The target is peptidoglycan-associated lipoprotein from Pseudomonadota.

Target sequence: MRTIKALAAMAMMLVIAACSSNQQEQAAGASTTVTPGSVADFRQNVGDRVFFDTDMSNIREDGRQTLTRQAEWLKKYTNYQITIAGHCDERGTREYNLALGERRANAAKQYLVAQGIPAQRIQTISYGKERPDPVGSDEAAWARNRRAVTELQ

Starting minibinder: ELRLVSVDEEIDGRRYVLTFRYEDEDGDDDDLDTEEFLNLLYARLDHLNAVAAWRGGVLKVWVPGADKYSEEEREEIEEEVREQAQEAREEARQ

Computed backbone of the complex, before any changes:
Amino acid sequence: MRTIKALAAMAMMLVIAACSSNQQEQAAGASTTVTPGSVADFRQNVGDRVFFDTDMSNIREDGRQTLTRQAEWLKKYTNYQITIAGHCDERGTREYNLALGERRANAAKQYLVAQGIPAQRIQTISYGKERPDPVGSDEAAWARNRRAVTELQ
Amino acid sequence: ELRLVSVDEEIDGRRYVLTFRYEDEDGDDDDLDTEEFLNLLYARLDHLNAVAAWRGGVLKVWVPGADKYSEEEREEIEEEVREQAQEAREEARQ
Repeated sequence: MRTIKALAAMAMMLVIAACSSNQQEQAAGASTTVTPGSVADFRQNVGDRVFFDTDMSNIREDGRQTLTRQAEWLKKYTNYQITIAGHCDERGTREYNLALGERRANAAKQYLVAQGIPAQRIQTISYGKERPDPVGSDEAAWARNRRAVTELQ
Repeated sequence: ELRLVSVDEEIDGRRYVLTFRYEDEDGDDDDLDTEEFLNLLYARLDHLNAVAAWRGGVLKVWVPGADKYSEEEREEIEEEVREQAQEAREEARQ
């Protein structure tokens, strides 16, 4: 049963790397079955995305905190190549949003490189406004779409 | 040597769009790291919050807040963008 190790990892940073065995996700009702170093671990315990203000590509303070956690995790789990995908809300032309998404992805990349991740591990791509998550035409949806998403291969 | 090709407005005049063409020898794309070039350009133009794309010797730059600039300020931005882009490109080629 892996819930004991999940609790120990939460309490003891020293054993995080010891749990790289092949394990399957388990149903709710116990501690998460997220395997340390897995994509699910990254998404759940680190955070895979950062958000931007309208027309902006600067990394906000909350985004710097997330990217710092990402960098520490990526230094520990060196087997992943990384794609940072830039995204925009629906407003504006497709061409503008392709360029803005690329700038957002590059800003996140440059932050990770400054934190010690080799540039060769990181590729960028922009989806502009073509991949909404969520779909919607209000500020709540738009705020979620202005994002850079770190994707593990 | 960047030459201004067009000036447009997007999104109800809220974005000023500058299109430049680089009209030099065929080798300009062979030695240019586009990512490094654009990152250097962004550092030089940080005060504008500009967004740029480079493809095939064409630089397009979007400047938000264009409706807040006078005609004189727009002309100054055009020249600044050209100058900074030429310098950023030269630095990136090294």

All structures here are computed, and so is every verdict on whether a mutation helps, harms or leaves binding unchanged; nothing is measured.

What does E35->D + A53->E + K60->M do to the starting binder? Its E35 and K60 form salt bridges with target K109 and E95, while A53 grazes target A99. Computed binding goes down. The shorter D35 loses K109, M60 touches E95 without pairing charges, and E53 brings a negative charge near E95. Lost attraction and added repulsion probably outweigh a new contact between binder V51 and target R103.

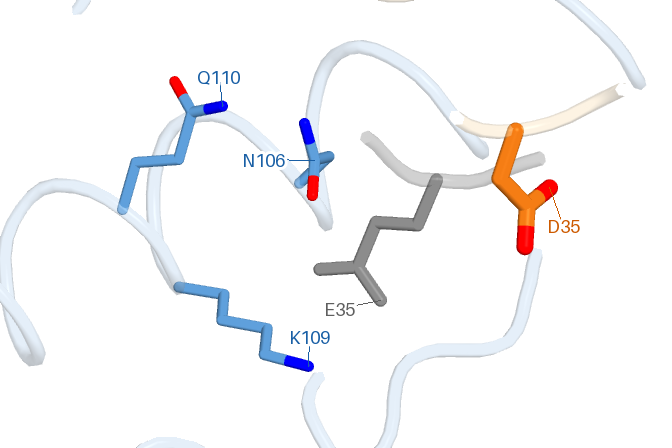
E35->D near target N106, K109 and Q110, with the old side chain gray, the new one orange and target residues blue. These views use one predicted model apiece and draw its polar contacts as dashes; the text counts only contacts that most of the models share.

How does E10->L + R15->N + V51->D + W62->L fare? All four are binder strand residues touching target Y96. E10 also brushes T93, R15 pairs with D55, V51 lies against A99 and L100, and W62 against E95 and A99. Predicted affinity falls sharply, and the model cannot place the mutant reliably. A charge at 51 and a smaller side chain at 62 may spoil a largely nonpolar patch.

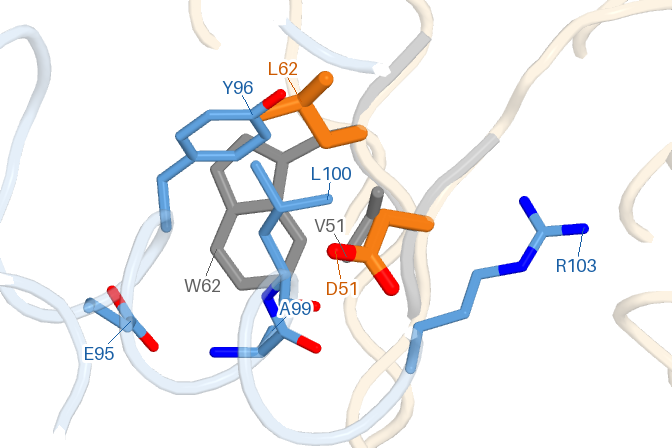
V51->D and W62->L, overlaid on the earlier pose, with target E95, Y96, A99, L100 and R103.

What about E10->Y + E35->P + V51->F? These replace the binder's light touch on target T93 and Y96, its bridge to K109, and the valine nestled against Y96, A99 and L100. The mutant ranks far worse, with no dependable binding geometry. Phenylalanine may be too large for that spot, and proline could disturb the binder's first helix.

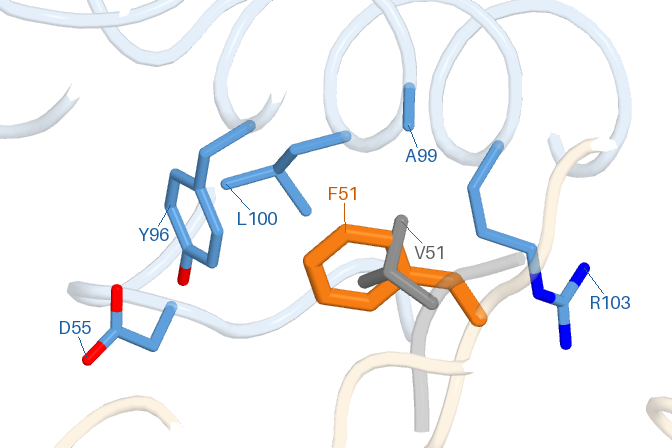
V51->F beside target D55, Y96, A99, L100 and R103.

What follows from N39->L + A50->W + A53->W? Binder N39 rests on target Q110, the backbone of loop residue A50 hydrogen-bonds to R103, and A53 skims A99. Predicted binding is much weaker, and the complex is too uncertain to read contacts from. Two tryptophans replacing alanines may crowd the interface.

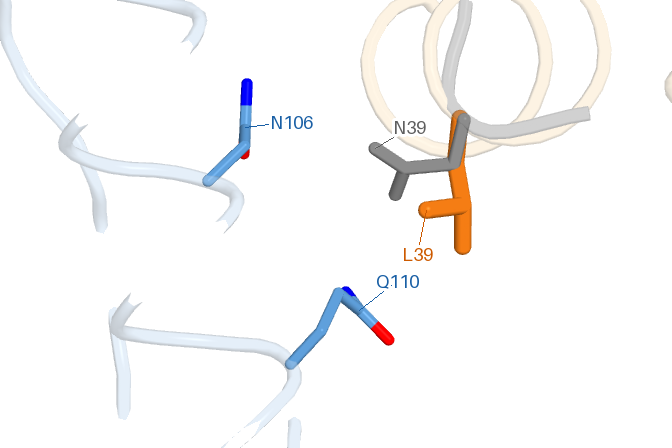
N39->L with target N106 and Q110.

How does E35->D + N39->L + A53->Y compare? The original residues meet target K109, Q110 and, faintly, A99. The ranking is about level, so the starting binder remains the best design so far. D35 again loses K109, L39 and Y53 only graze Q110 and E95, and binder P64 gains contact with target D55 while binder R14 nears the like-charged R91. The K109 bridge seems dispensable, and L39 alone is unlikely to explain the previous mutant's drop.

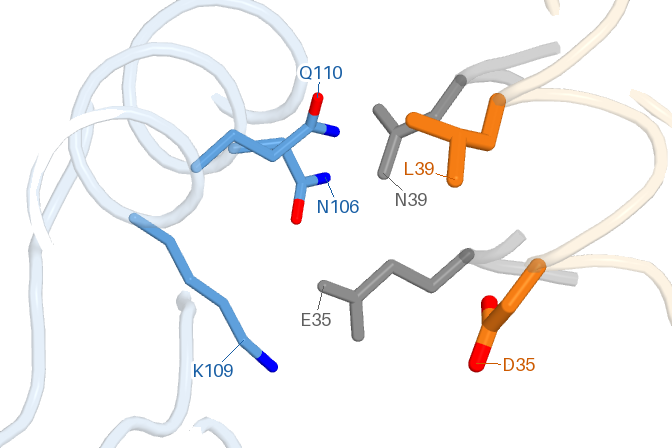
E35->D and N39->L near target N106, K109 and Q110.

What is the effect of E35->I + N39->D + Y42->I + K60->A? The first three, on the binder's first helix, touch target K109, Q110 and R103 respectively, and K60 pairs with E95. The predicted effect is strongly negative, leaving no trustworthy arrangement of the two chains. Removing the ring from R103 and both of these salt bridges may take away too much at once.

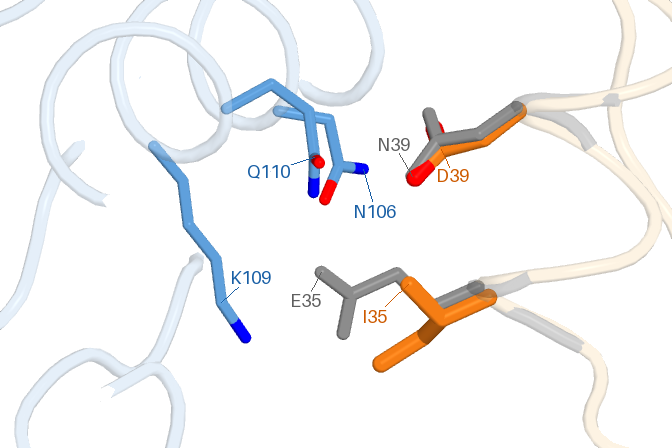
E35->I and N39->D, overlaid on the earlier pose, with target N106, K109 and Q110.

Where does E10->R + R15->Y + W62->Y land? Binder E10 brushes target T93 and Y96, R15 bridges to D55 and hydrogen-bonds to Y96, and W62 covers E95, Y96 and A99. This mutant ranks worse. Y15 keeps only a contact with Y96, yet R10 bridges to E95, Y62 adds a hydrogen bond to E95, binder R14 takes over D55, and V51 reaches R103. These contacts do not explain the decline, though tryptophan's larger surface may be missed.

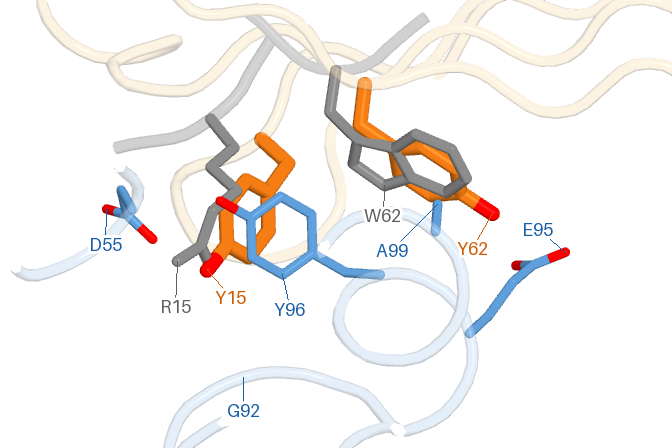
W62->Y and R15->Y with target D55, G92, E95, Y96 and A99.

What happens with A50->Y + A52->M + K60->Y? Binder A50 offers its backbone to target R103, A52 just reaches A99, and K60 pairs with E95. Predicted affinity falls. Y50 keeps the backbone hydrogen bond and M52 the faint contact, but Y60 hardly reaches E95. The lost salt bridge is the likeliest cause, although it is not tested alone.

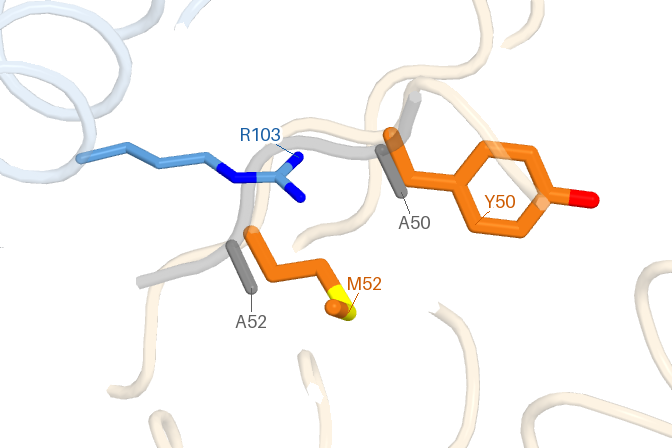
A50->Y and A52->M near target R103.

And E35->Q + N39->Y + A50->W + W62->K? The binder residues being replaced contact target K109, Q110, R103 and the E95, Y96, A99 patch, in that order. Computed binding goes down steeply, and no convincing complex emerges. Tryptophan at 50 is again a suspect, as is trading the broad ring at 62 for a flexible, charged chain.

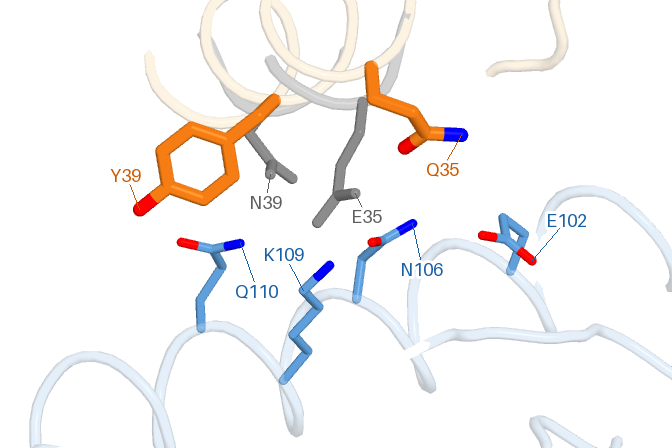
E35->Q and N39->Y, overlaid on the earlier pose, with target E102, N106, K109 and Q110.

What comes of E10->D + I11->A + R15->E + N49->S? Binder E10 and I11 skim the target's G92 and T93 loop, E10 also grazes Y96, R15 engages D55 and Y96, and N49 leans on M56. Predicted binding is essentially unchanged, and the starting design stays. E15 still touches Y96 but sits near the like-charged D55, while A11 and S49 make only faint contacts. D10 settling on T93, binder D12 hydrogen-bonding to the G92 backbone and binder P64 meeting D55 may compensate.

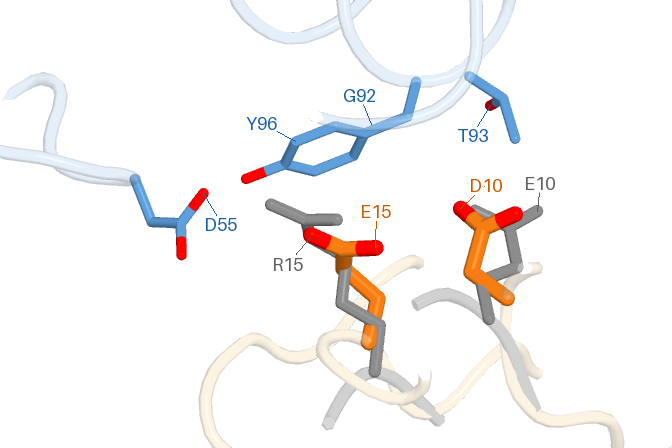
R15->E and E10->D with target D55, G92, T93 and Y96.

How does N39->Y + Y42->W + Y69->L turn out? Binder N39 touches target Q110 and Y42 touches R103, while loop residue Y69 has no lasting target contact. Predicted affinity rises, making this the best design so far. Y39 stays on Q110, L69 remains out of contact, and W42 spreads across E102, R103 and N106. The larger ring plausibly helps by covering more of the target helix, though no mutant isolates it.

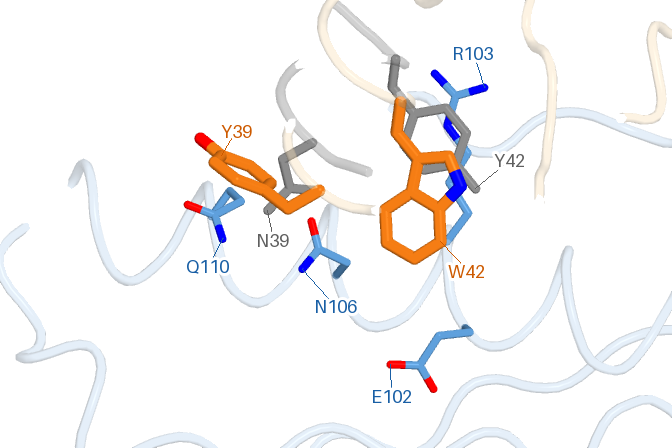
Y42->W and N39->Y against target E102, R103, N106 and Q110.

Building on that design, what does R15->D + N49->Q + K60->R do? Binder R15 pairs with target D55 and touches Y96, N49 meets M56, and K60 pairs with E95. It ranks far worse, and its placement on the target is uncertain. Since glutamate at 15 was tolerated, charge reversal alone is a poor explanation. Aspartate may be too short to cover Y96, or the longer Q49 or bulkier R60 may fit badly.

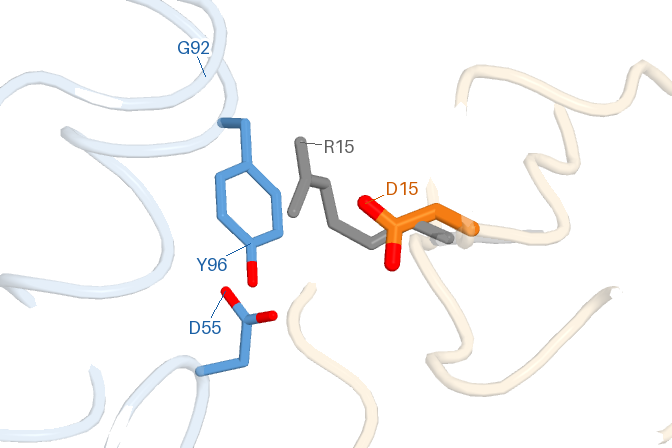
R15->D near target D55, G92 and Y96.

What if the mutations are N49->Y + A50->W + K60->R? The two binder loop residues contact target M56 and R103, and K60 bridges to E95. The predicted effect is heavily negative, with no reliable docking. Every mutant carrying W50 has fallen this far, suggesting little room there, but R60 also appears in the previous drop.

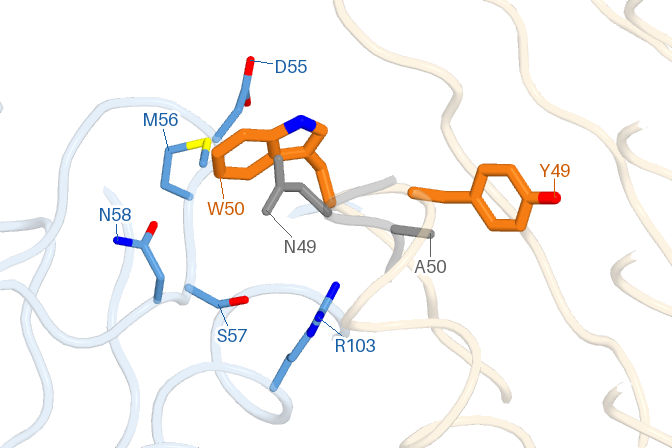
N49->Y and A50->W, overlaid on the earlier pose, with target D55, M56, S57, N58 and R103.

How about R15->L + Y39->E + A43->F? Binder R15 contacts target D55 and Y96, Y39 rests on Q110, and A43 makes no steady contact. Computed binding goes up, and all three mutations are carried forward. L15 lies against Y96, E39 hydrogen-bonds to N106, and F43 stays off the target. Binder I11 settles on G92 and binder R14 takes over the D55 bridge, despite nearby target R91, while E35 loses its K109 bridge. Leucine probably suits the aromatic ring, with the neighboring arginine supplying the charge.

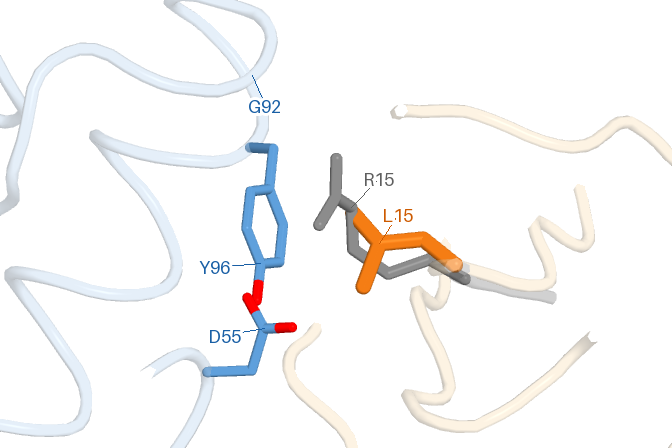
R15->L beside target D55, G92 and Y96.

What does E36->L + G65->N + V81->A + R89->L do on that background? None of these binder residues holds a contact with the target: E36 is in the first helix, G65 in a loop, and V81 and R89 in the second helix. Predicted binding is stronger, and the mutations are kept. The new residues make no steady target contacts either, so any benefit is presumably indirect, perhaps through the binder's fold.

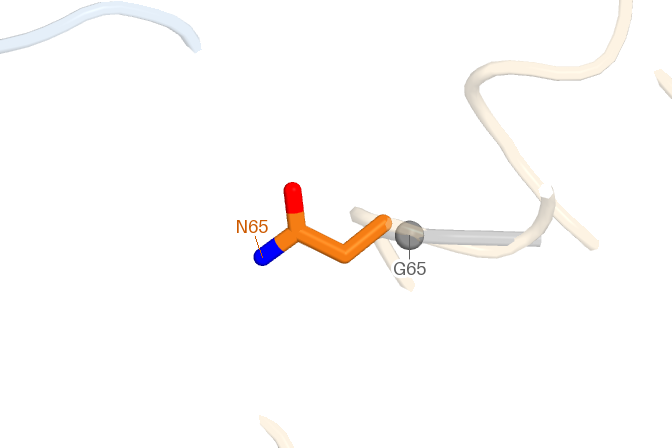
G65->N, with no target residue close enough to be drawn.

This mutant is the best overall, ranking far better than the start, with a confidently predicted interface.

Final sequence: ELRLVSVDEEIDGRLYVLTFRYEDEDGDDDDLDTELFLELLWFRLDHLNAVAAWRGGVLKVWVPNADKLSEEEREEIEEEAREQAQEALEEARQ

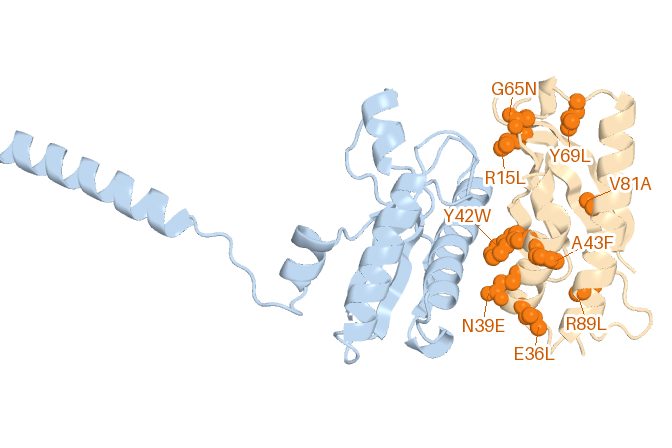
The final complex, with the target pale blue, the binder pale orange and side chains that differ from the start as orange spheres.

The predictions favor nonpolar cover for target Y96, A99 and L100: a compact valine at binder position 51, with leucine at 15 and tryptophan at 62 against Y96. They also favor a broad ring, W42, across target E102, R103 and N106. Around this core, binder K60 pairs with target E95, R14 with D55 and D46 with R103, while E39 hydrogen-bonds to N106 and the A50 backbone to R103. Binder I11, N49 and P64 rest on target loop residues G92, M56 and D55. The bridge to K109 appears optional.

The predictions disfavor large aromatics at binder position 50, charge or bulk at 51, replacing K60 or W62, and an added acid near target E95. Because mutations always come in groups, each of these preferences is an inference.